Client: Which surface of the target does this nanobody cover?

Consultant: A strand and the nearby loops and helices of a probable chorismate pyruvate-lyase from Gammaproteobacteria. Every structure and binding change here is a computed prediction, not an observation.

Client: The target sequence is: MRIVASNNSATRWKPHHCFLRSSIPANLSDWLLDRASLTLRLQQLCPRGFRVQVLSQVQDTPRLDEAQVLGMRPRDMAIVRQVRLVCGGTPWVYARTVIPVTSLRGKLQRLAGLGTRPLGGMLFADPGMRRGIVELAELLPGHAVYAAATGHMRQRPAAIWGRRSVFRMSGKPLLVSEIFLPDFPADRPVVPCWRSR

The starting binder, numbered sequentially rather than by an antibody scheme, is: QVQLVESGGGLVQAGGSLRLSCAASGLDFRKYAMGWFRQAPGKEREFVAAIAFIGIADYADSVKGRFTISRDNSKNTQYLQMNSLKPEDTAVYYCAASRQLFVSDTSEYAYWGQGTQVTVSS

Backbone model:
């Protein structure tokens, strides 16, 4: 337990530009670095059968690395939402969202009642939304998010890759982490995400 | 050990009001959604209301507009204000706690109180 907690705090999220190109899986690079709505891209890739599977939505404190990027104290409370983005029964992405309680104001209060609706729809529909720098991580057994992302898999990969960003809406932060699962069709190209105006 | 202790039940005439309280101990109240369930004789335990620590509440359709759930996080206590009571509200009312937000199944609630009787007479 103690060792796992230390390893969890050792998750190596770094700005994307800190990674050597050769250290990032070539087929995931465009997906990891894309700044458009992942939800919209997945809906385009999965025109039928796309859904959000809610794994949990709890009140908790952030992990240390999450608190640091969110500007939270370790004891500050947040809503922690964990979902899978699923196509035709196949999990493609595990997502973890950390929303400081102090961010739950106005339209952001509705985040607590999202249910199975995709978070990206709300975030990217807001013209005042700002997305911070994309951080990347290689997730290995023992890392904090690895177990949550792979917990239902019979055969677990030696490594998986994730990205995260702090989003700000009306100046209030939330953290979204997205982990690409082994069955994600990474060989498919990232297509342009066209806004309807 | 976790304890949830209800109080405030009793006998009331139809159209009357009662306020139930539930004091929680042995858990980190900030991490739990608090809820109320009720069970009439011969019936299954049913969801009444739940409230997140940030004050967002959810209600069963049968009680919306008549019941109000609240919580005082400084006292580790939740409340159910029941107005415009009807004979069909007669039941044992249970306080419950869950780590999950916005759940209404009994299986999602890890901790339960002993129950308090509410009886609404015609």
């Amino acid at each position: 337990m103690r060792i796992v907690a230390s390893n969890n705090s050792a998750t190596r999220w770094k700005p994307h530009h800190c990674f050597l190109r050769s250290s990032i899986p070539a087929n995931l690079s465009d997906w990891l670095l894309d700044r458009a709505s992942l939800t919209l891209r997945l809906q385009q890739l999965c025109p039928r059968g796309f859904r959000v599977q809610v794994l949990s939505q709890v009140q908790d404190t952030p992990r240390l690395d999450e608190a640091q990027v969110l500007g939270m104290r370790p004891r500050d409370m947040a809503i922690v939402r964990q979902v899978r983005l699923v196509c035709g029964g196949t999990p493609w992405v595990y997502a973890r969202t950390v929303i400081p309680v102090t961010s739950l104001r106005g339209k952001l209060q509705r985040l607590a009642g999202l249910g199975t609706r995709p978070l990206g729809g709300m975030l990217f529909a807001d013209p005042g939304m700002r997305r911070g720098i994309v951080e990347l991580a290689e997730l290995l057994p023992g890392h904090a998010v690895y177990a949550a992302a792979t917990g239902h898999m019979r055969q677990r990969p030696a490594a998986i890759w994730g990205r995260r960003s702090v989003f700000r809406m009306s100046g209030k932060p939330l953290l979204v982490s997205e982990i690409f699962l082994p069955d994600f069709p990474a060989d498919r190209p990232v297509v342009p995400c066209w806004r309807s105006r | 050990q976790v304890q949830l202790v209800e109080s405030g039940g009793g006998l009331v005439q139809a159209g009357g009001s009662l306020r139930l309280s539930c004091a929680a101990s042995g858990l980190d109240f900030r991490k739990y959604a608090m809820g109320w369930f009720r069970q009439a004789p011969g019936k299954e335990r049913e969801f009444v209301a739940a409230i997140a620590f940030i004050g967002i509440a959810d209600y069963a359709d049968s009680v919306k507009g008549r019941f109000t759930i609240s919580r005082d996080n400084s006292k580790n206590t939740q409340y159910l204000q029941m107005n415009s009571l009807k004979p069909e509200d007669t039941a044992v009312y249970y306080c419950a706690a869950s780590r999950q937000l916005f759940v209404s199944d009994t299986s999602e609630y890890a901790y339960w109180g002993q129950g308090t009787q509410v009886t609404v007479s015609s």

Binder K31, in CDR1, forms a salt bridge with target D60. Is the K31T variant an upgrade or a downgrade?

Consultant: A predicted downgrade, with no reliable pose. Threonine is short and neutral, so losing the charge pair probably explains it.

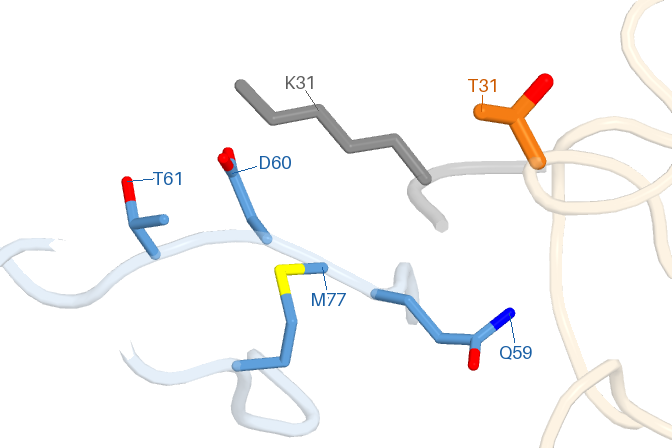
K31T near target Q59, D60 and T61, with old side chains gray, new ones orange and target residues blue. Here and below, any dashes link polar atoms that lie close in one sampled model; the text goes by what most predictions agree on, which may be fewer bonds.

Client: Binder Y32's backbone hydrogen-bonds to target Q59. L101, in CDR3, pairs backbones with target Q57 and rests against Q57, V58, Q59 and I79. Could Y32V+L101F cost some grip?

Consultant: Yes, the predicted grip loosens sharply, and the pose is uncertain. Phenylalanine may crowd leucine's site, but this variant cannot separate the changes.

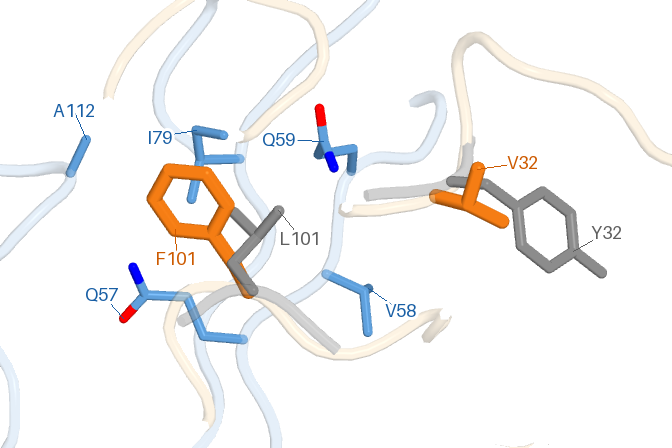
Y32V+L101F beside target Q57, V58, Q59 and I79.

Client: In CDR3, Q100 touches target S56 and hydrogen-bonds to the Q57 backbone, while F102 meets target A112. Is Q100W+F102L stronger, weaker or unchanged?

Consultant: Far weaker in the prediction, without a dependable pose. Losing glutamine's polar amide or phenylalanine's ring could each be responsible.

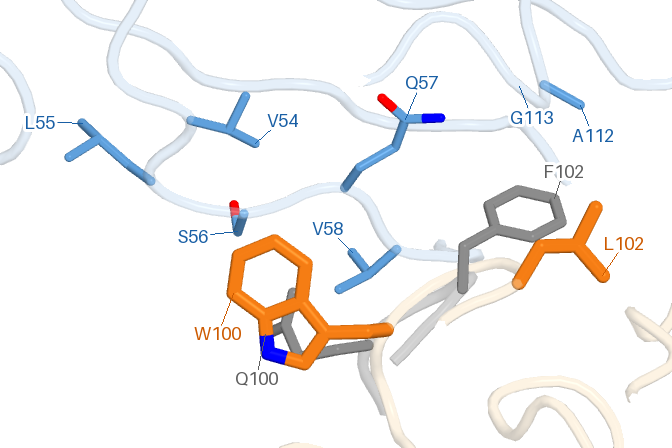
Q100W+F102L beside target S56, Q57 and A112.

Client: F53, in CDR2, lies against target Q59 and M77, its backbone bonding to Q59. F102 still meets target A112. How would F53W+F102H change the interaction?

Consultant: It should weaken it greatly, and no clear pose emerges. Tryptophan adds bulk and histidine adds polarity, and either might disturb the packing.

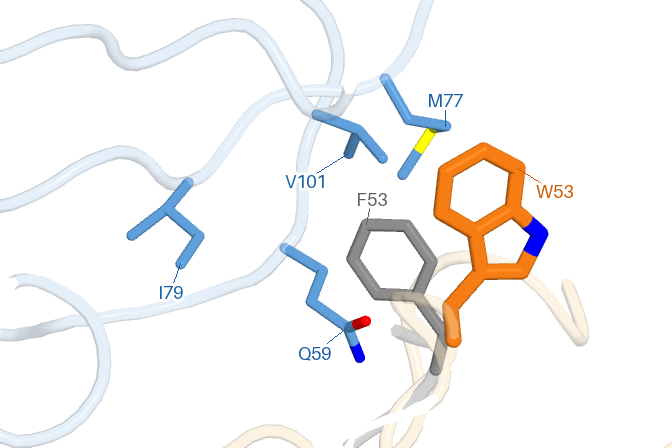
F53W beside target Q59, M77 and I79.

Client: I54, in CDR2, sits against target V101 and L104. Would I54V tighten or loosen the grip?

Consultant: Tighten it, by prediction, so this becomes the reference. Valine keeps both hydrophobic partners. Its smaller size may fit more comfortably, though the contacts don't explain the gain.

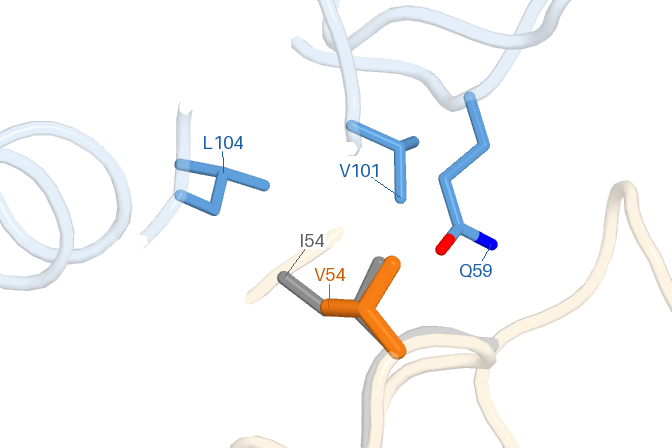
I54V beside target V101 and L104.

Client: Binder V54 now touches target V101 and L104. Could V54Y weaken the interaction?

Consultant: Yes, it likely does. Tyrosine keeps target V101 but loses L104, suggesting that a large ring fits this patch less well than a compact side chain.

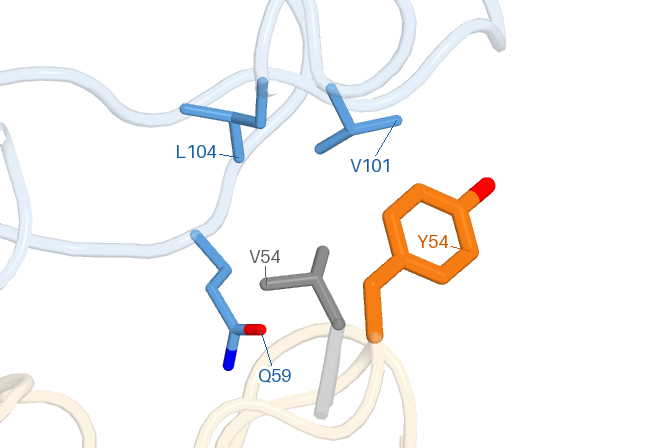
V54Y beside target V101 and L104.

Client: In the reference, R30 touches target M77, F53 contacts and bonds to target Q59, and L101 lies along target Q57 to Q59 and I79. Is R30Y+F53R+L101T an upgrade or a downgrade?

Consultant: A large predicted downgrade, with no trustworthy placement. Hydrophobic side chains turn polar at binder 53 and 101, plausibly costing packing, but no change can be singled out.

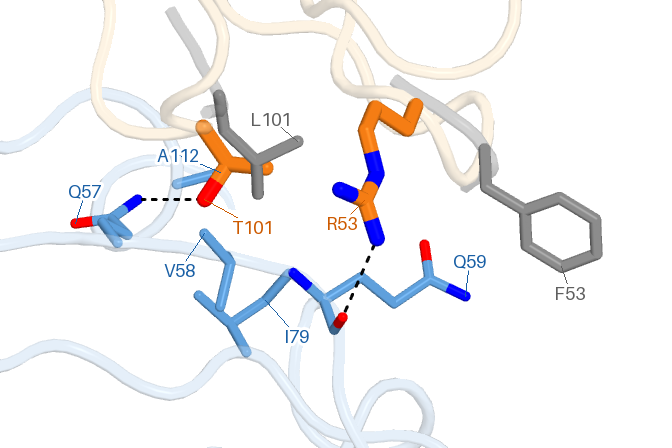
F53R+L101T beside target Q57, V58, Q59 and I79.

Client: Binder K31 pairs with target D60. In CDR2, I56 grazes target Q109 and A112, and D58 has no lasting contact. Could K31R+I56L+D58N cost some grip?

Consultant: No, the predicted grip tightens, making this the reference. R31 keeps the salt bridge, L56 settles against target L104 and Q109, and N58 still has no steady partner. The added packing may help, though the credit belongs to the set.

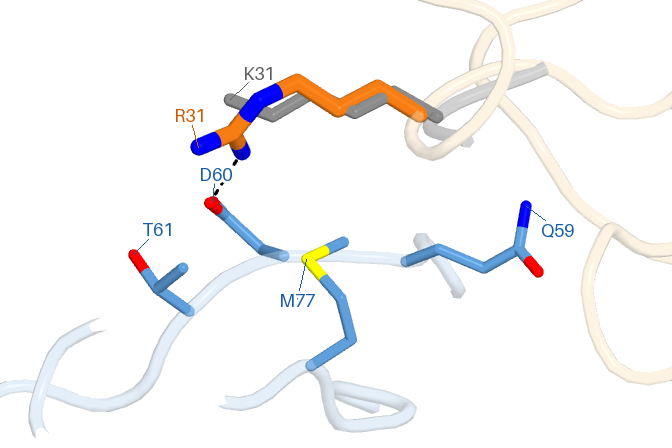
K31R beside target Q59, D60 and T61.

Client: R31 pairs with target D60, L56 touches target L104 and Q109, and L101 holds the target strand and I79. Where does R31K+L56K+L101F fall: stronger, weaker or unchanged?

Consultant: Much weaker, as modelled, and the pose is unresolved. Lysine at binder 31 formed the salt bridge earlier, so I suspect the new charge at 56 or the ring at 101.

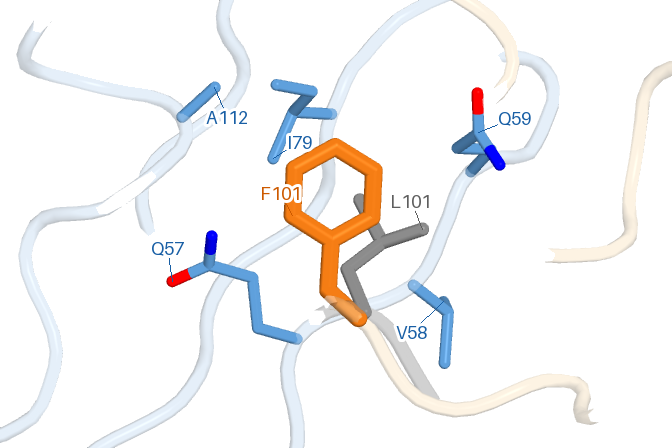
L101F beside target Q57, V58, Q59 and I79.

Client: How would L101F alone change the interaction, given leucine's contacts with target Q57, V58, Q59 and I79?

Consultant: It is predicted to weaken it severely, leaving no reliable pose. Both residues are hydrophobic, so shape probably matters: the rigid ring may disrupt the backbone pairing with target Q57. This change could suffice to explain the earlier losses that included it.

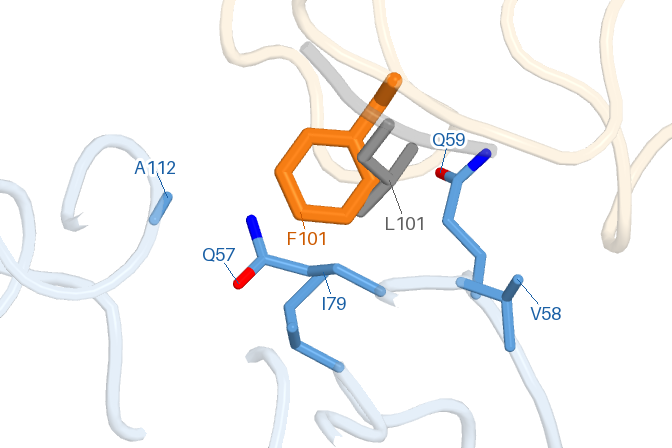
L101F alone beside target Q57, V58, Q59 and I79.

Client: V54 touches target V101 and L104, and its backbone now bonds to target Q59. Would V54R tighten or loosen the grip?

Consultant: Loosen it greatly, in the prediction. Arginine keeps target V101 but loses L104 and the hydrogen bond. Like tyrosine, it seems too large, and it also brings charge to a hydrophobic patch.

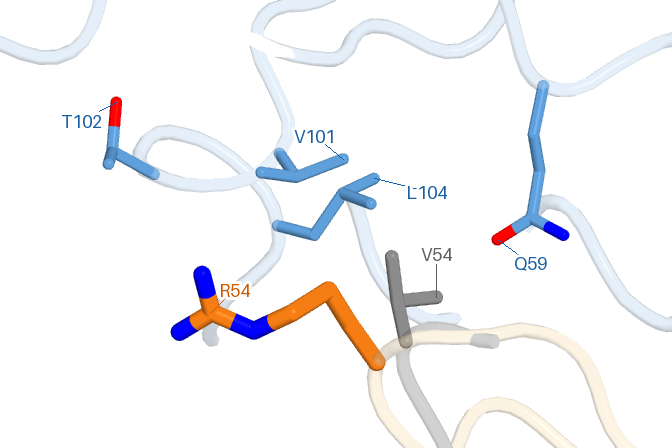
V54R beside target Q59, V101 and L104.

Client: Y32 now only brushes target Q59, and T106, in CDR3, has no stable contact. Could Y32T+T106P weaken the interaction?

Consultant: Unlikely; it should strengthen it, and this becomes the reference. Neither new residue touches the target steadily, but binder R99 regains a contact with target V58 that it had at the start. Proline might stiffen CDR3, though the cause is unclear.

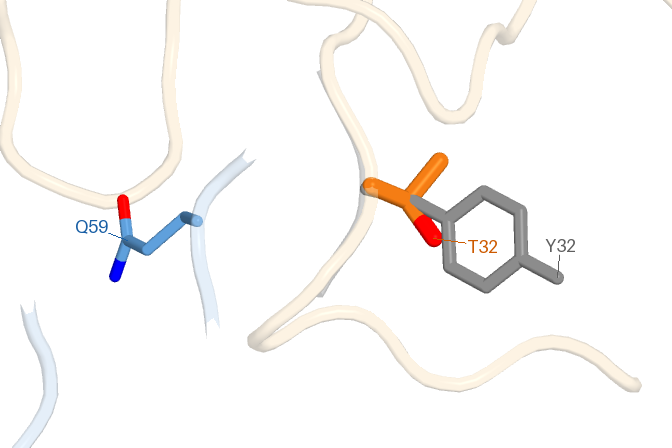
Y32T beside target Q59.

Client: R31 pairs with target D60, V54 meets target Q59, V101 and L104, and L101 lines the target strand. Is R31I+V54Y+L101H an upgrade or a downgrade?

Consultant: A steep predicted downgrade, with no settled pose. Isoleucine cannot form the salt bridge, V54Y already scored poorly alone, and histidine puts a polar ring in leucine's place. All may contribute.

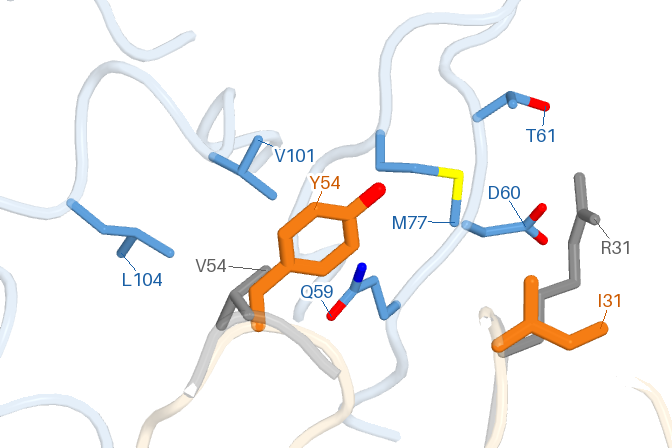
R31I+V54Y, overlaid on the earlier design's pose, near target D60, V101 and L104.

Client: R31 pairs with target D60, L56 touches target L104 and Q109, and F102 now reaches target Q57, L111 and A112. Could R31I+L56M+F102V cost some grip?

Consultant: Yes, the modelled grip loosens drastically, and the placement is uncertain. Binder 31 loses its charge, and valine may be too short to span phenylalanine's site. Methionine's own effect is unknown.

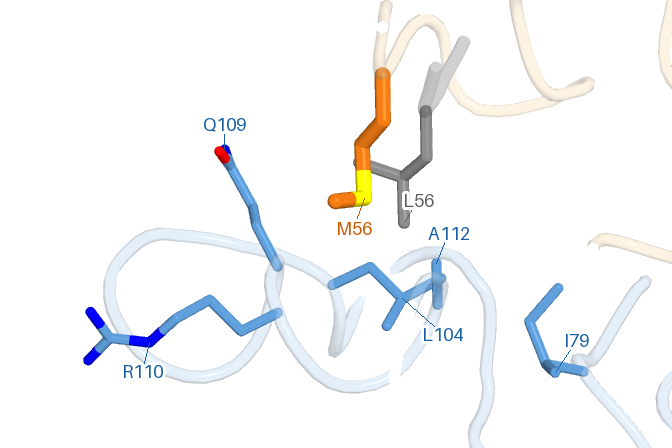
L56M beside target I79, L104 and Q109.

Client: R31 and R99 both form salt bridges with target D60. R99 also touches target V58 and bonds to the Q59 backbone, while F102 meets target Q57, L111 and A112. Is R31Q+R99S+F102P stronger, weaker or unchanged?

Consultant: Far weaker by prediction, with no credible pose. Target D60 loses both positive partners, and proline may distort CDR3, but their effects cannot be separated.

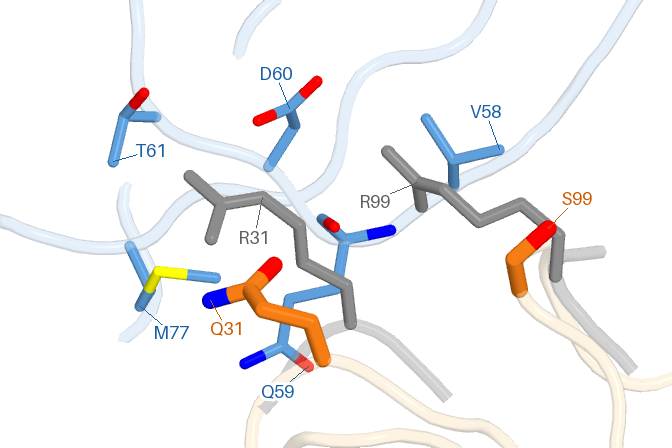
R31Q+R99S, overlaid on the earlier design's pose, near target V58, Q59 and D60.

Client: Which design is best overall?

Consultant: The one carrying K31R+Y32T+I54V+I56L+D58N+T106P, predicted to bind far better than the start, with a confidently modelled interface. Its sequence is: QVQLVESGGGLVQAGGSLRLSCAASGLDFRRTAMGWFRQAPGKEREFVAAIAFVGLANYADSVKGRFTISRDNSKNTQYLQMNSLKPEDTAVYYCAASRQLFVSDPSEYAYWGQGTQVTVSS

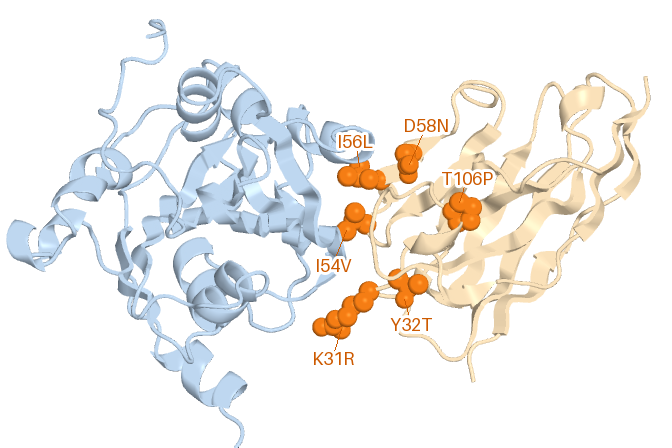
The final complex, with the target pale blue, the binder pale orange and side chains that differ from the start as orange spheres.

Client: What does this target want from a binder?

Consultant: The predictions favor a close fit along the target strand from S56 to D60. Binder L101 pairs with its backbone and fills the space beside I79, while Q100 and R99 hydrogen-bond to it. Positive side chains at binder 31 and 99 complement target D60, and R30 and F53 contact target Q59.

On the neighboring helices and loop, they favor a small hydrophobic residue at binder 54 against target V101 and L104. The best design also has leucine at 56 against target L104 and Q109, and phenylalanine at 102 against target L111 and A112, though neither position was changed alone.

Avoid losing the charge at binder 31, putting large or charged residues at 54, or replacing leucine 101 with phenylalanine.